Asp17 is the residue to know first at this site: an acidic side chain on a helix of the target, an N-acetyltransferase from Alteromonadales. Around it lie more acids, Asp25, Glu36, Glu40 and Glu96, and a strand running from Lys72 to Tyr76 that offers greasy and aromatic surface. The binder is a nanobody, which reaches the target through three loops, CDR1, CDR2 and CDR3. Both the structures and the outcomes here are computed, not measured, so every effect on binding is a prediction. Residues are numbered sequentially along each chain, not by an antibody scheme.

Target sequence: MISLRKMKADEYPAYCDYFIADYADDLAQNYGHSIEAATELAQQTLLSSLPDGIESKKHDLLCIELNSNSSKVIGYLWHSIKASDASTFIYDFYIEAQYRGSGYGKQALNQLENLLATVGIDQIKLRVAFNNQRALALYKEVGFAISGYNMSKKITAMTNNT

Starting nanobody sequence: QVQLVETGGGLVQPGGSLRLSCAASGFTGIILPYGWARQVPGKGLEWVSYISIFGGTKYQDSVKGRFTISRDNAKSTVYLQMNSLKPEDTAVYYCATARRRGLYRIVFASWGQGTQVTVSS

In silico complex, binder last:
Amino acid sequence: MISLRKMKADEYPAYCDYFIADYADDLAQNYGHSIEAATELAQQTLLSSLPDGIESKKHDLLCIELNSNSSKVIGYLWHSIKASDASTFIYDFYIEAQYRGSGYGKQALNQLENLLATVGIDQIKLRVAFNNQRALALYKEVGFAISGYNMSKKITAMTNNT
Amino acid sequence: QVQLVETGGGLVQPGGSLRLSCAASGFTGIILPYGWARQVPGKGLEWVSYISIFGGTKYQDSVKGRFTISRDNAKSTVYLQMNSLKPEDTAVYYCATARRRGLYRIVFASWGQGTQVTVSS
Repeated sequence: MISLRKMKADEYPAYCDYFIADYADDLAQNYGHSIEAATELAQQTLLSSLPDGIESKKHDLLCIELNSNSSKVIGYLWHSIKASDASTFIYDFYIEAQYRGSGYGKQALNQLENLLATVGIDQIKLRVAFNNQRALALYKEVGFAISGYNMSKKITAMTNNT
Repeated sequence: QVQLVETGGGLVQPGGSLRLSCAASGFTGIILPYGWARQVPGKGLEWVSYISIFGGTKYQDSVKGRFTISRDNAKSTVYLQMNSLKPEDTAVYYCATARRRGLYRIVFASWGQGTQVTVSS
């Protein structure tokens, strides 16, 4: 059994380090950026998304805690509410590898749904990388439907002769 | 590829202080987590300290309270202030870029060449 709670201010720097590294890997894998360029893009994305850090309006930075006598953080869930269309967008959802395959991801999403219903949100949106088969399988199992594909093509520039 | 250059090592008496500097170049537009590790004679490489992109720090228990990691992002430089030095702090000190992998694991990635710190009377 797990619970969702707000991330503490002293946990935020560690979350940022994790997110930048993790998202940079995703960008490098999916769009062909060098790891250095992907890291810069991930950092810029984080800073532009969370201009006030953990206190940024309409953003919820949550920790996933395993319910036990010693309460242990096993993951993160970052989402942002768009009240104008009654939706939220999941920016990041992470569970430590040793806790995967035990249903905790499904529990976390179910608890998020229950929380969102109390504040009038009726849709959860996300993006999952094409090569992230584990996450895709979980999202399909809990009822997400594919709404489209994000695609990219690299363009080769020609050198001018003058 | 980030290139790292450590400076500030040397010979110091027990109880003394040194400040190590680690200058990053080659990809200086990026703000990264950093750490320090040391190679103690006759022992393996051991981590010393870590600093996050936004200033959170961690220390090995044997240096906690004596060593302070800090960073100046405008200069792309990381520092290790070492106070109350002991003979057992004698080592080659390496600066490294770091990556946080999940909640608890920190992996050092790109390494400097190292600087010798010798604590001896």

How does the starting nanobody hold on? In the model, Asp17 is met from all three loops: Pro33 of CDR1 packs against it, Tyr50 of CDR2 hydrogen-bonds to it, and Arg100 of CDR3 lies over it. Arg99 and Arg101 form salt bridges with the target's Asp25, while Leu103 and Tyr104 cover the strand. This design is the first incumbent, and each candidate is compared with the incumbent of its moment.

Predict the outcome of Gly29Asn on complex formation with the target. Gly29 sits in CDR1 and makes no steady contact with the target.

Result: Complex formation is predicted to be about as favourable as before, and the incumbent stays. Asn29 only grazes the target's Glu40 and Gln43. A polar side chain that settles on nothing probably adds little.

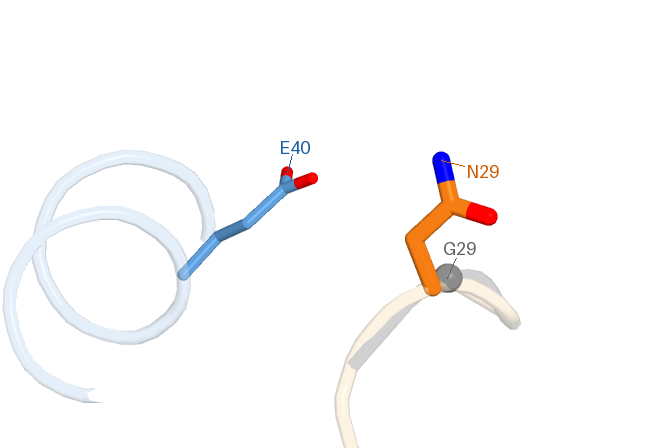
Close-up of Gly29Asn, with the old side chain gray, the new one orange and the target's Glu40 blue. The close-ups each come from a single predicted structure, whose polar contacts are dashed; a bond that most other predictions lack is treated as absent in the text.

Characterise the binding outcome of Phe27Arg, Leu32Ser, Arg99Tyr and Leu103Asp together. In CDR1, Phe27 packs on the target's Glu36 and Leu32 lies loosely near Thr39. In CDR3, Arg99 pairs with Asp25, packs on Ala21 and Ile35, and hydrogen-bonds to the backbone of Ala21. Leu103 covers Val73, Ile74, Tyr76, Tyr94 and Glu96.

Result: Severely impaired binding, by prediction; the incumbent stays. The model gives no trustworthy placement for the new side chains, so their contacts cannot be read. Losing a positive charge beside Asp25 and placing an acid near Glu96 are both plausible causes, but the four substitutions cannot be separated.

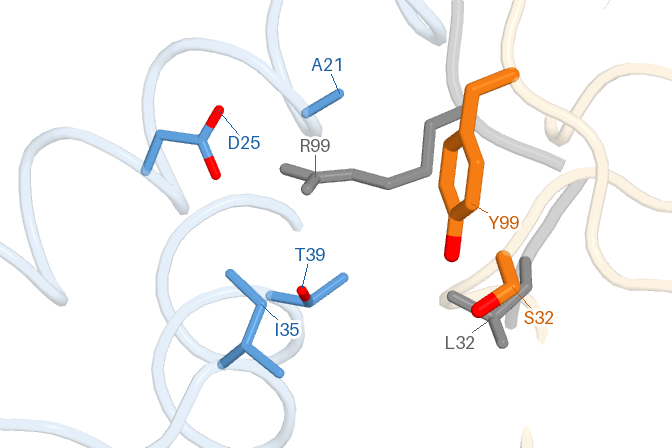
Close-up of Arg99Tyr and Leu32Ser, laid onto the earlier design's pose, with the target's Ala21, Asp25, Ile35 and Thr39.

Would Ile31Val help or hurt the interaction with the target? Ile31, in CDR1, hydrogen-bonds through its own backbone to the target's Gln43.

Result: Neither, really, according to the prediction; the incumbent stays. Val31 keeps only a loose approach to Gln43. The two side chains are both greasy and close in size, so a small effect is unsurprising.

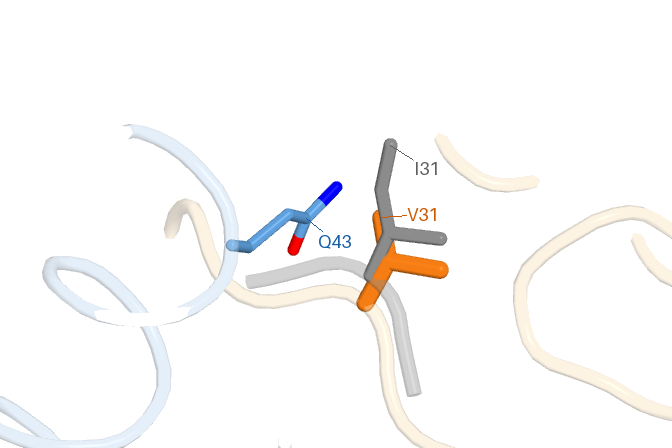
Close-up of Ile31Val beside the target's Gln43.

Rank Leu103Ala against the incumbent: which binds the target more strongly? Leu103 is the CDR3 residue spread over Val73, Ile74, Tyr76, Tyr94 and Glu96.

Result: The variant is predicted to be stronger, and it becomes the incumbent. Ala103 packs only on Tyr76, but its backbone now hydrogen-bonds to Glu96, and neighbouring Tyr104 gains packing on Val73. The smaller side chain may let the loop sit better here, which would outweigh the lost greasy surface.

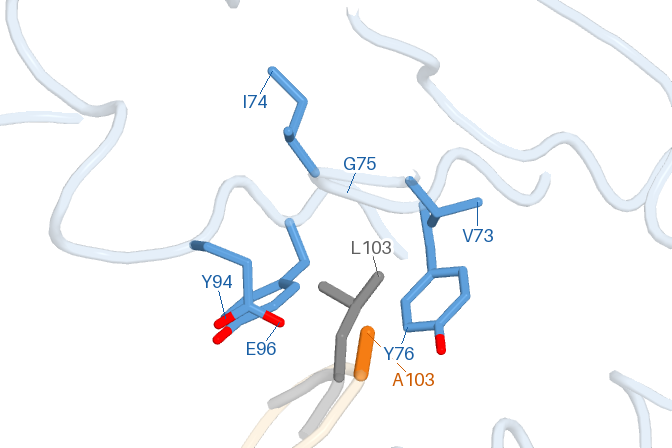
Close-up of Leu103Ala with the target's Val73, Ile74, Gly75, Tyr76, Tyr94 and Glu96.

Is the candidate carrying Ile31Pro, Ala103Pro, Tyr104Asn and Ala109Thr going to bind the target worse? Ile31 now sits only loosely near Gln43, and Ala103 has the contacts just described. Tyr104 packs on Lys72 and Val73 and hydrogen-bonds to the backbone of Val73. Ala109, also in CDR3, has no steady contact.

Result: No, better, as predicted, and all four substitutions carry forward. Pro31 packs on Gln43, and Pro103 covers the whole patch from Val73 to Tyr76, plus Tyr94 and Glu96. Asn104 keeps the bond to the backbone of Val73, packs on Lys72 and Glu96, and hydrogen-bonds to Glu96 through both side chain and backbone. Elsewhere, Ser52 gains a hydrogen bond to the backbone of Pro13, and the backbone of Arg101 gains one to Tyr94. Thr109 still touches nothing steadily. The compact polar Asn104 seems well suited to Glu96, though the gain belongs to the group.

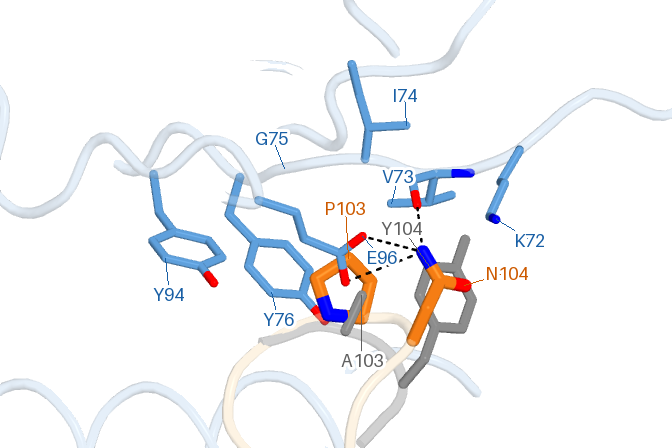
Close-up of Ala103Pro and Tyr104Asn with the target's Lys72, Val73, Ile74, Gly75, Tyr76, Tyr94 and Glu96.

Predict the outcome of Arg105Glu on complex formation with the target. Arg105, in CDR3, comes only marginally near the target's Glu96.

Result: Complex formation is predicted to be essentially unaffected, and the incumbent stays. Glu105 is just as marginal. Ile53 gains packing on Asp17, while Arg99 loses its bond to the backbone of Ala21, Arg101 its salt bridge with Asp25, and Pro103 its packing on Tyr94. The contacts do not explain why such losses cost so little.

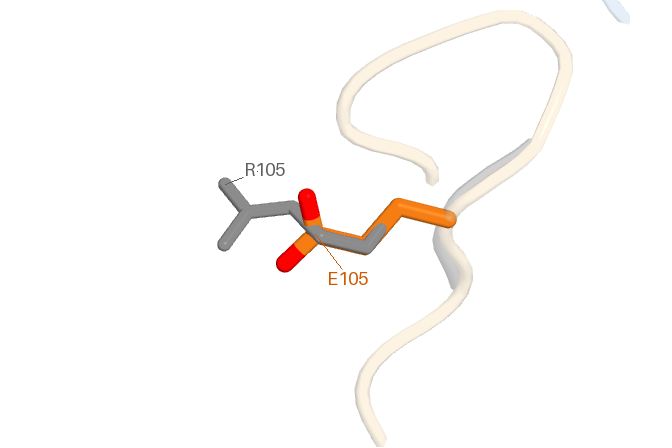
Close-up of Arg105Glu, where no target residue is close enough to be drawn.

Characterise the binding outcome of Gly56Ala. Gly56, in CDR2, hardly meets the target's Pro13.

Result: Binding is predicted to be practically unchanged, and the incumbent stays. Ala56 packs on Pro13, but Ser52 loses its hydrogen bonds to Asp17 and to the backbone of Pro13, and Pro103 loses its packing on Tyr94. The small greasy contact gained may offset what is lost.

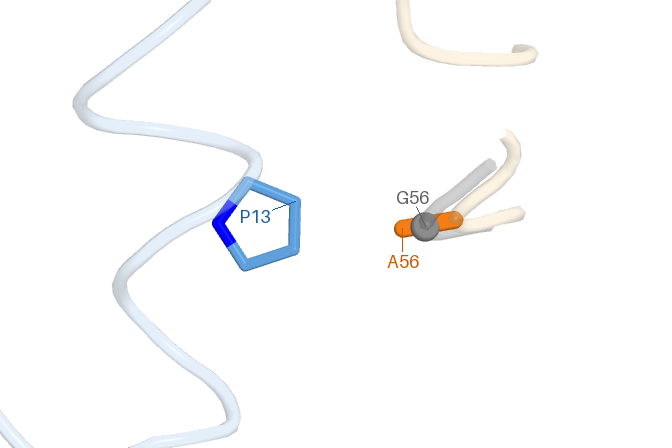
Close-up of Gly56Ala beside the target's Pro13.

Would Tyr50His with Gly56Leu help or hurt the interaction with the target? Tyr50, in CDR2, hydrogen-bonds to Asp17; Gly56 has only its slight approach to Pro13.

Result: Hurt, and badly, in the prediction; the incumbent stays. His50 lies near Asp17 without a clear bond, while Leu56 packs on Pro13. Ser52 loses both its hydrogen bonds, as it did with Gly56Ala alone, and Phe54 loses Leu47. The missing Tyr50 bond is a likely contributor, but the bulkier Leu56 cannot be excluded.

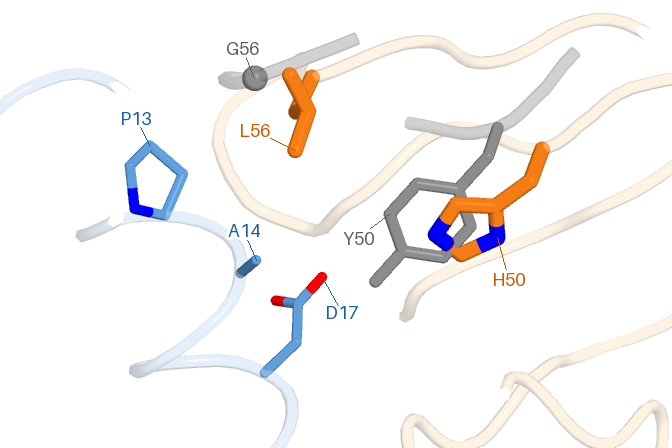
Close-up of Gly56Leu and Tyr50His with the target's Pro13, Ala14 and Asp17.

Rank the combination Ile30Met, Tyr50Gly, Gly56Asp and Gly102Ser against the incumbent: which binds the target more strongly? Ile30, in CDR1, packs on Thr39 and Glu40. Tyr50 bonds to Asp17, and Gly56 skims Pro13. Gly102, in CDR3, passes close to Tyr18, Tyr76, Tyr94 and Glu96 without firm contact.

Result: The incumbent is predicted to bind far more strongly, and it stays. Met30 and Gly50 reach nothing steadily. Asp56 packs on Pro13, and Ser102 packs on Tyr94 and Glu96 and hydrogen-bonds to Glu96. Ile53 gains Asp17, but both Ser52 bonds and the packing of Pro103 on Ile74 disappear. Glycine has no side chain to replace Tyr50's bond, which may be part of the loss.

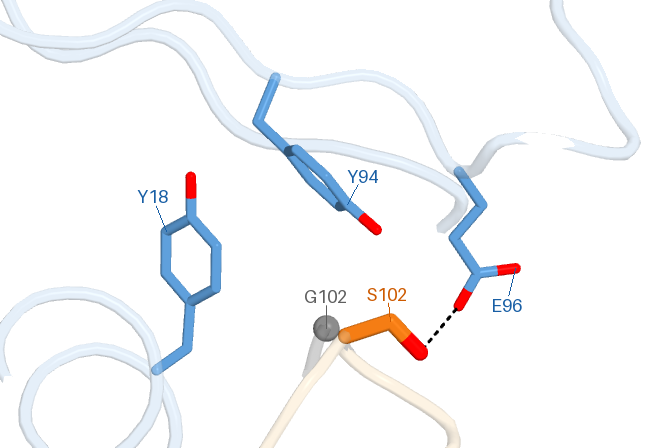
Close-up of Gly102Ser with the target's Tyr18, Tyr94 and Glu96.

Is the Leu32Tyr, Gly56Ala, Arg99Gln and Arg100Ser variant going to bind the target worse? Leu32 and Gly56 have only slight contact, with Thr39 and Pro13. Arg99 pairs with Asp25, packs on Ala21 and bonds to its backbone. Arg100 packs on Ala14, Asp17 and Tyr18.

Result: Yes, much worse, the prediction says; the incumbent stays. Gln99 has no steady contact, and Ser100 keeps Asp17 and Tyr18 but loses Ala14. Tyr32 remains marginal, and Ala56 packs on Pro13. Ser52 again loses its bonds, and Pro103 loses Tyr94. Since Gly56Ala alone is nearly neutral, the damage probably lies in the other three, and removing two positive charges from an acidic surface is a reasonable suspect.

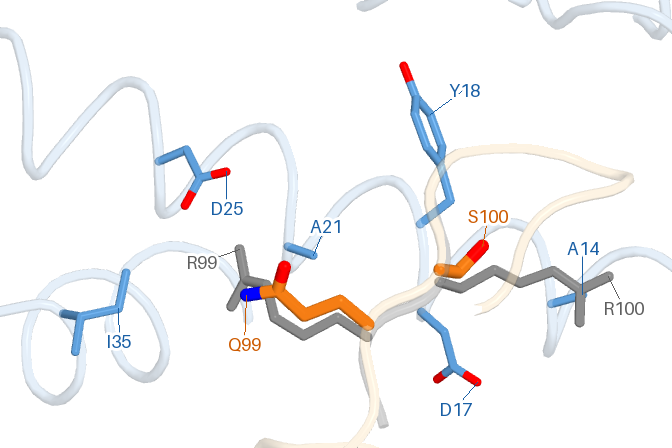
Close-up of Arg100Ser and Arg99Gln with the target's Ala14, Asp17, Tyr18, Ala21, Asp25 and Ile35.

Predict the outcome of Gly102Tyr with Pro103Met on complex formation with the target. Gly102 runs close by Tyr18, Tyr76, Tyr94 and Glu96, and Pro103 covers the patch from Val73 to Tyr76 with Tyr94 and Glu96.

Result: Complex formation is predicted to be strongly disfavoured, and the incumbent stays. Neither new side chain can be placed reliably. A large aromatic may not fit where glycine passes so near the target, but Pro103 changes too.

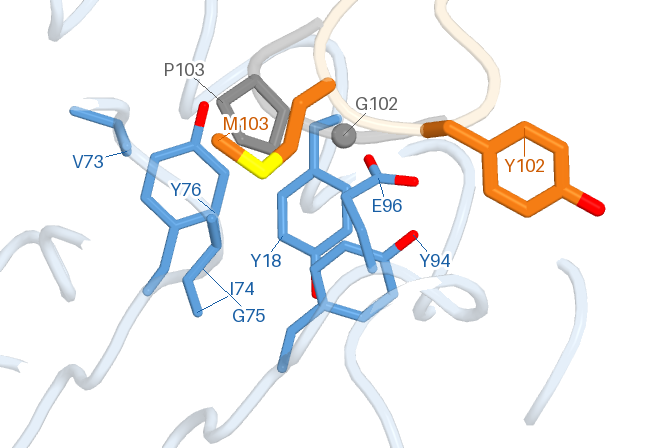
Close-up of Pro103Met and Gly102Tyr with the target's Tyr18, Val73, Ile74, Gly75, Tyr76, Tyr94 and Glu96.

Characterise the binding outcome of Ser52Asp with Pro103Val. Ser52, in CDR2, packs on Pro13 and hydrogen-bonds to its backbone and to Asp17; Pro103 covers the strand patch.

Result: Greatly impaired binding, by prediction; the incumbent stays. Asp52 puts a negative charge close to Asp17. Val103 keeps Val73, Tyr76 and Glu96, with a backbone hydrogen bond to Glu96. Phe54 loses Leu47, Arg101 its backbone bond to Tyr94, and Asn104 its bond to the backbone of Val73. Repulsion between the two acids probably contributes, though the pair is not separated.

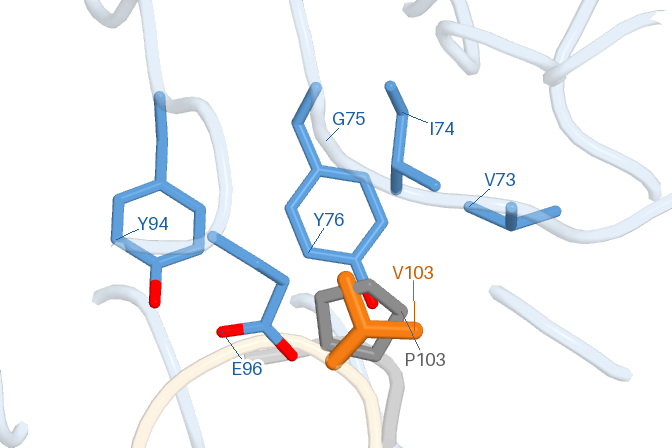
Close-up of Pro103Val with the target's Val73, Ile74, Gly75, Tyr76, Tyr94 and Glu96.

Would Phe54Leu with Gly56Ala help or hurt the interaction with the target? Phe54, in CDR2, packs on Cys16, Ile20, Leu46 and Leu47, and Gly56 barely meets Pro13.

Result: Help, the prediction says, and both substitutions enter the incumbent. Leu54 packs on Tyr12, Pro13 and Cys16, and Ala56 packs on Pro13, while Ser52 loses its two hydrogen bonds. Because Gly56Ala alone changes little, the gain seems to depend on Leu54, a smaller greasy side chain.

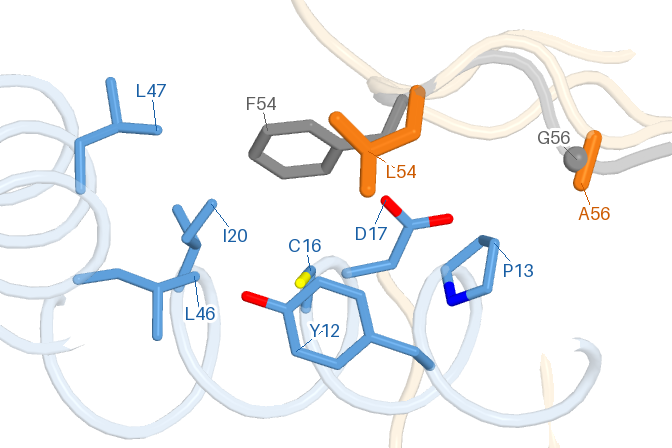
Close-up of Phe54Leu and Gly56Ala with the target's Tyr12, Pro13, Cys16, Asp17, Ile20, Leu46 and Leu47.

Rank Ser52Asn with Gly102Leu against the incumbent: which binds the target more strongly? Ser52 now only brushes Pro13 and Asp17, and Gly102 still runs close to Tyr18, Tyr76, Tyr94 and Glu96.

Result: The incumbent is predicted to be far stronger, and it stays. Neither new residue has a dependable position. Bulk at Gly102 is again a possible cause, not an isolated one.

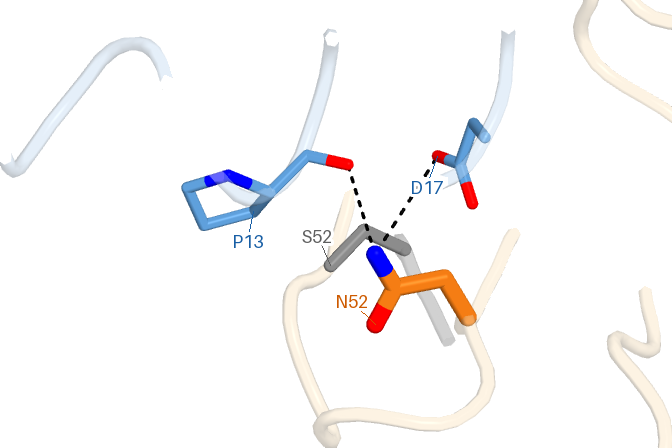
Close-up of Ser52Asn with the target's Pro13 and Asp17.

Is the Phe27Thr, Pro31Ser, Leu54Ala and Asn104Ile variant going to bind the target worse? Phe27 packs on Glu36, Pro31 is loosely near Gln43, and Leu54 packs on Tyr12, Pro13 and Cys16. Asn104 packs on Glu96, bonds to it through side chain and backbone, and also bonds to the backbone of Val73.

Result: Yes, worse, as predicted; the incumbent stays. Thr27 touches nothing steadily, Ala54 keeps only Pro13, and Ser31 gains a backbone hydrogen bond to Gln43. Ile104 packs on Lys72 and Glu96 and keeps the backbone bond to Glu96, while Pro103 gains Gly75. Isoleucine's side chain cannot hydrogen-bond, a likely part of the shared loss.

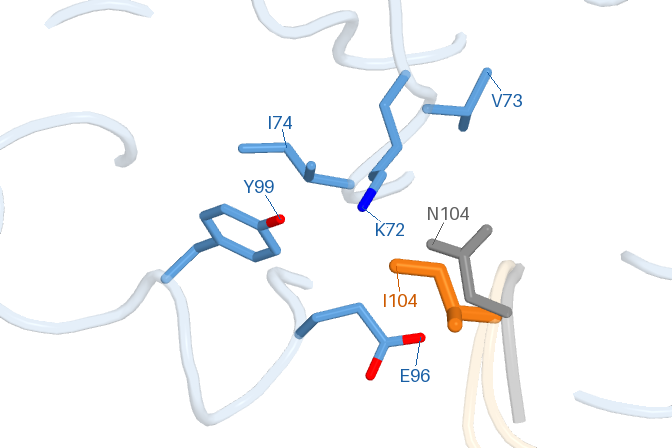
Close-up of Asn104Ile with the target's Lys72, Val73, Ile74, Glu96 and Tyr99.

Predict the outcome of Asn104Lys on complex formation with the target. Asn104 has the same packing and hydrogen bonds to Glu96 and Val73 as above.

Result: Complex formation is predicted to be disfavoured, and the incumbent stays. Lys104 lies only loosely near Lys72 and Glu96, with no salt bridge to the latter. Ile53 gains Ile20, and Pro103 loses Ile74. The like charge of Lys72 may offset any attraction to Glu96.

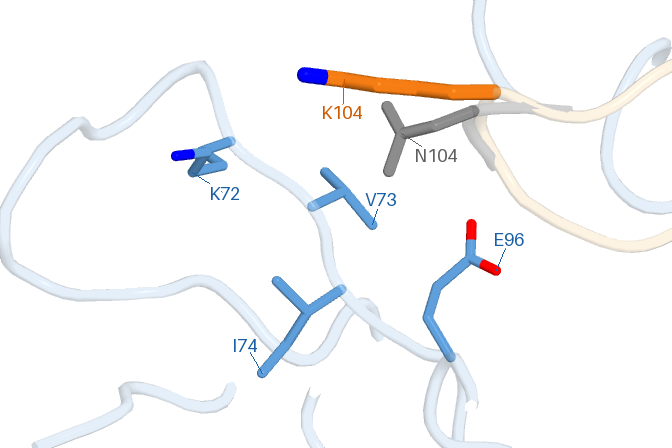
Close-up of Asn104Lys with the target's Lys72, Val73, Ile74 and Glu96.

Characterise the binding outcome of Pro33Ser, Tyr50Phe, Pro103Thr and Asn104Ala together. Pro33 packs on Asp17 and Tyr50 bonds to it; Pro103 covers the strand patch, and Asn104 holds Val73 and Glu96.

Result: Drastically impaired binding, by prediction; the incumbent stays. No reliable positions emerge for the new residues. Phe50 and Ala104 both lack the polar groups of the side chains they replace, which may contribute, but the four are not separated.

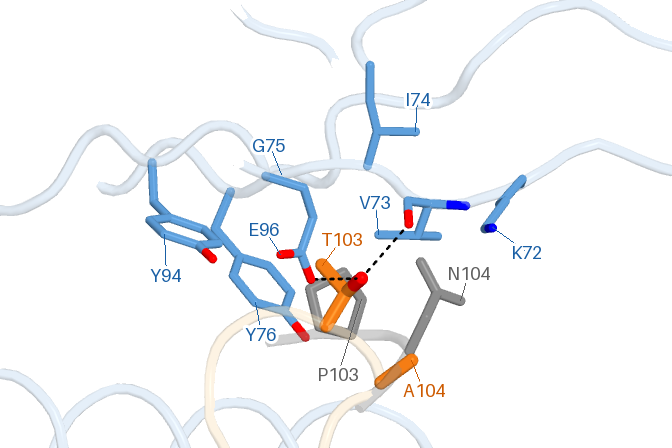
Close-up of Pro103Thr and Asn104Ala with the target's Lys72, Val73, Ile74, Gly75, Tyr76, Tyr94 and Glu96.

Which design is best overall? It is the incumbent formed by Phe54Leu with Gly56Ala, which also carries Ile31Pro, Leu103Pro, Tyr104Asn and Ala109Thr relative to the start. It is predicted to bind far more strongly than the starting nanobody.

Final nanobody sequence: QVQLVETGGGLVQPGGSLRLSCAASGFTGIPLPYGWARQVPGKGLEWVSYISILGATKYQDSVKGRFTISRDNAKSTVYLQMNSLKPEDTAVYYCATARRRGPNRIVFTSWGQGTQVTVSS

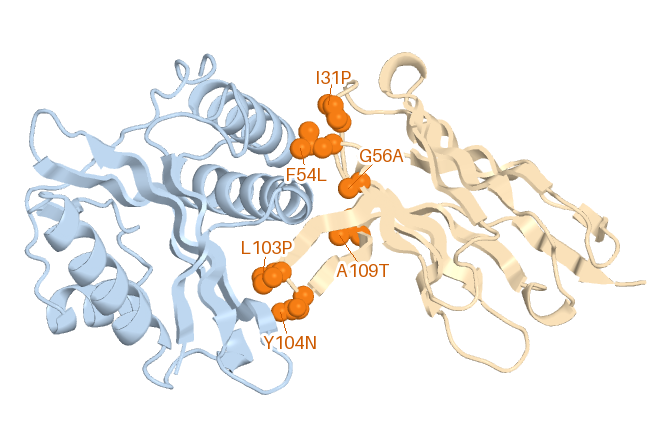
The whole final complex, target pale blue and binder pale orange, with the side chains that differ from the start as orange spheres.

What does this target want from a binder? The predictions favor positive charge in CDR3 facing the acidic helices, with Arg99 and Arg101 near Asp25 and Arg100 over Asp17. They also favor Tyr50 hydrogen-bonded to Asp17: every candidate that replaces it does far worse, though always alongside other substitutions. At 103, a compact residue suits the strand patch; alanine beats leucine on its own, and proline arrives in a winning group. At 104, asparagine fits between Val73 and Glu96, and lysine alone is worse. In CDR2, leucine at 54 and a small residue at 56 suit the surface around Pro13. Positions 29 and 105 tolerate the single changes tried.

What is best avoided? An acid at 52, facing Asp17, is a poor prospect, and so is any side chain at Gly102, since serine, tyrosine and leucine there all appear in much weaker candidates. Those cautions come from combined substitutions, so they remain suspicions until each is tried alone.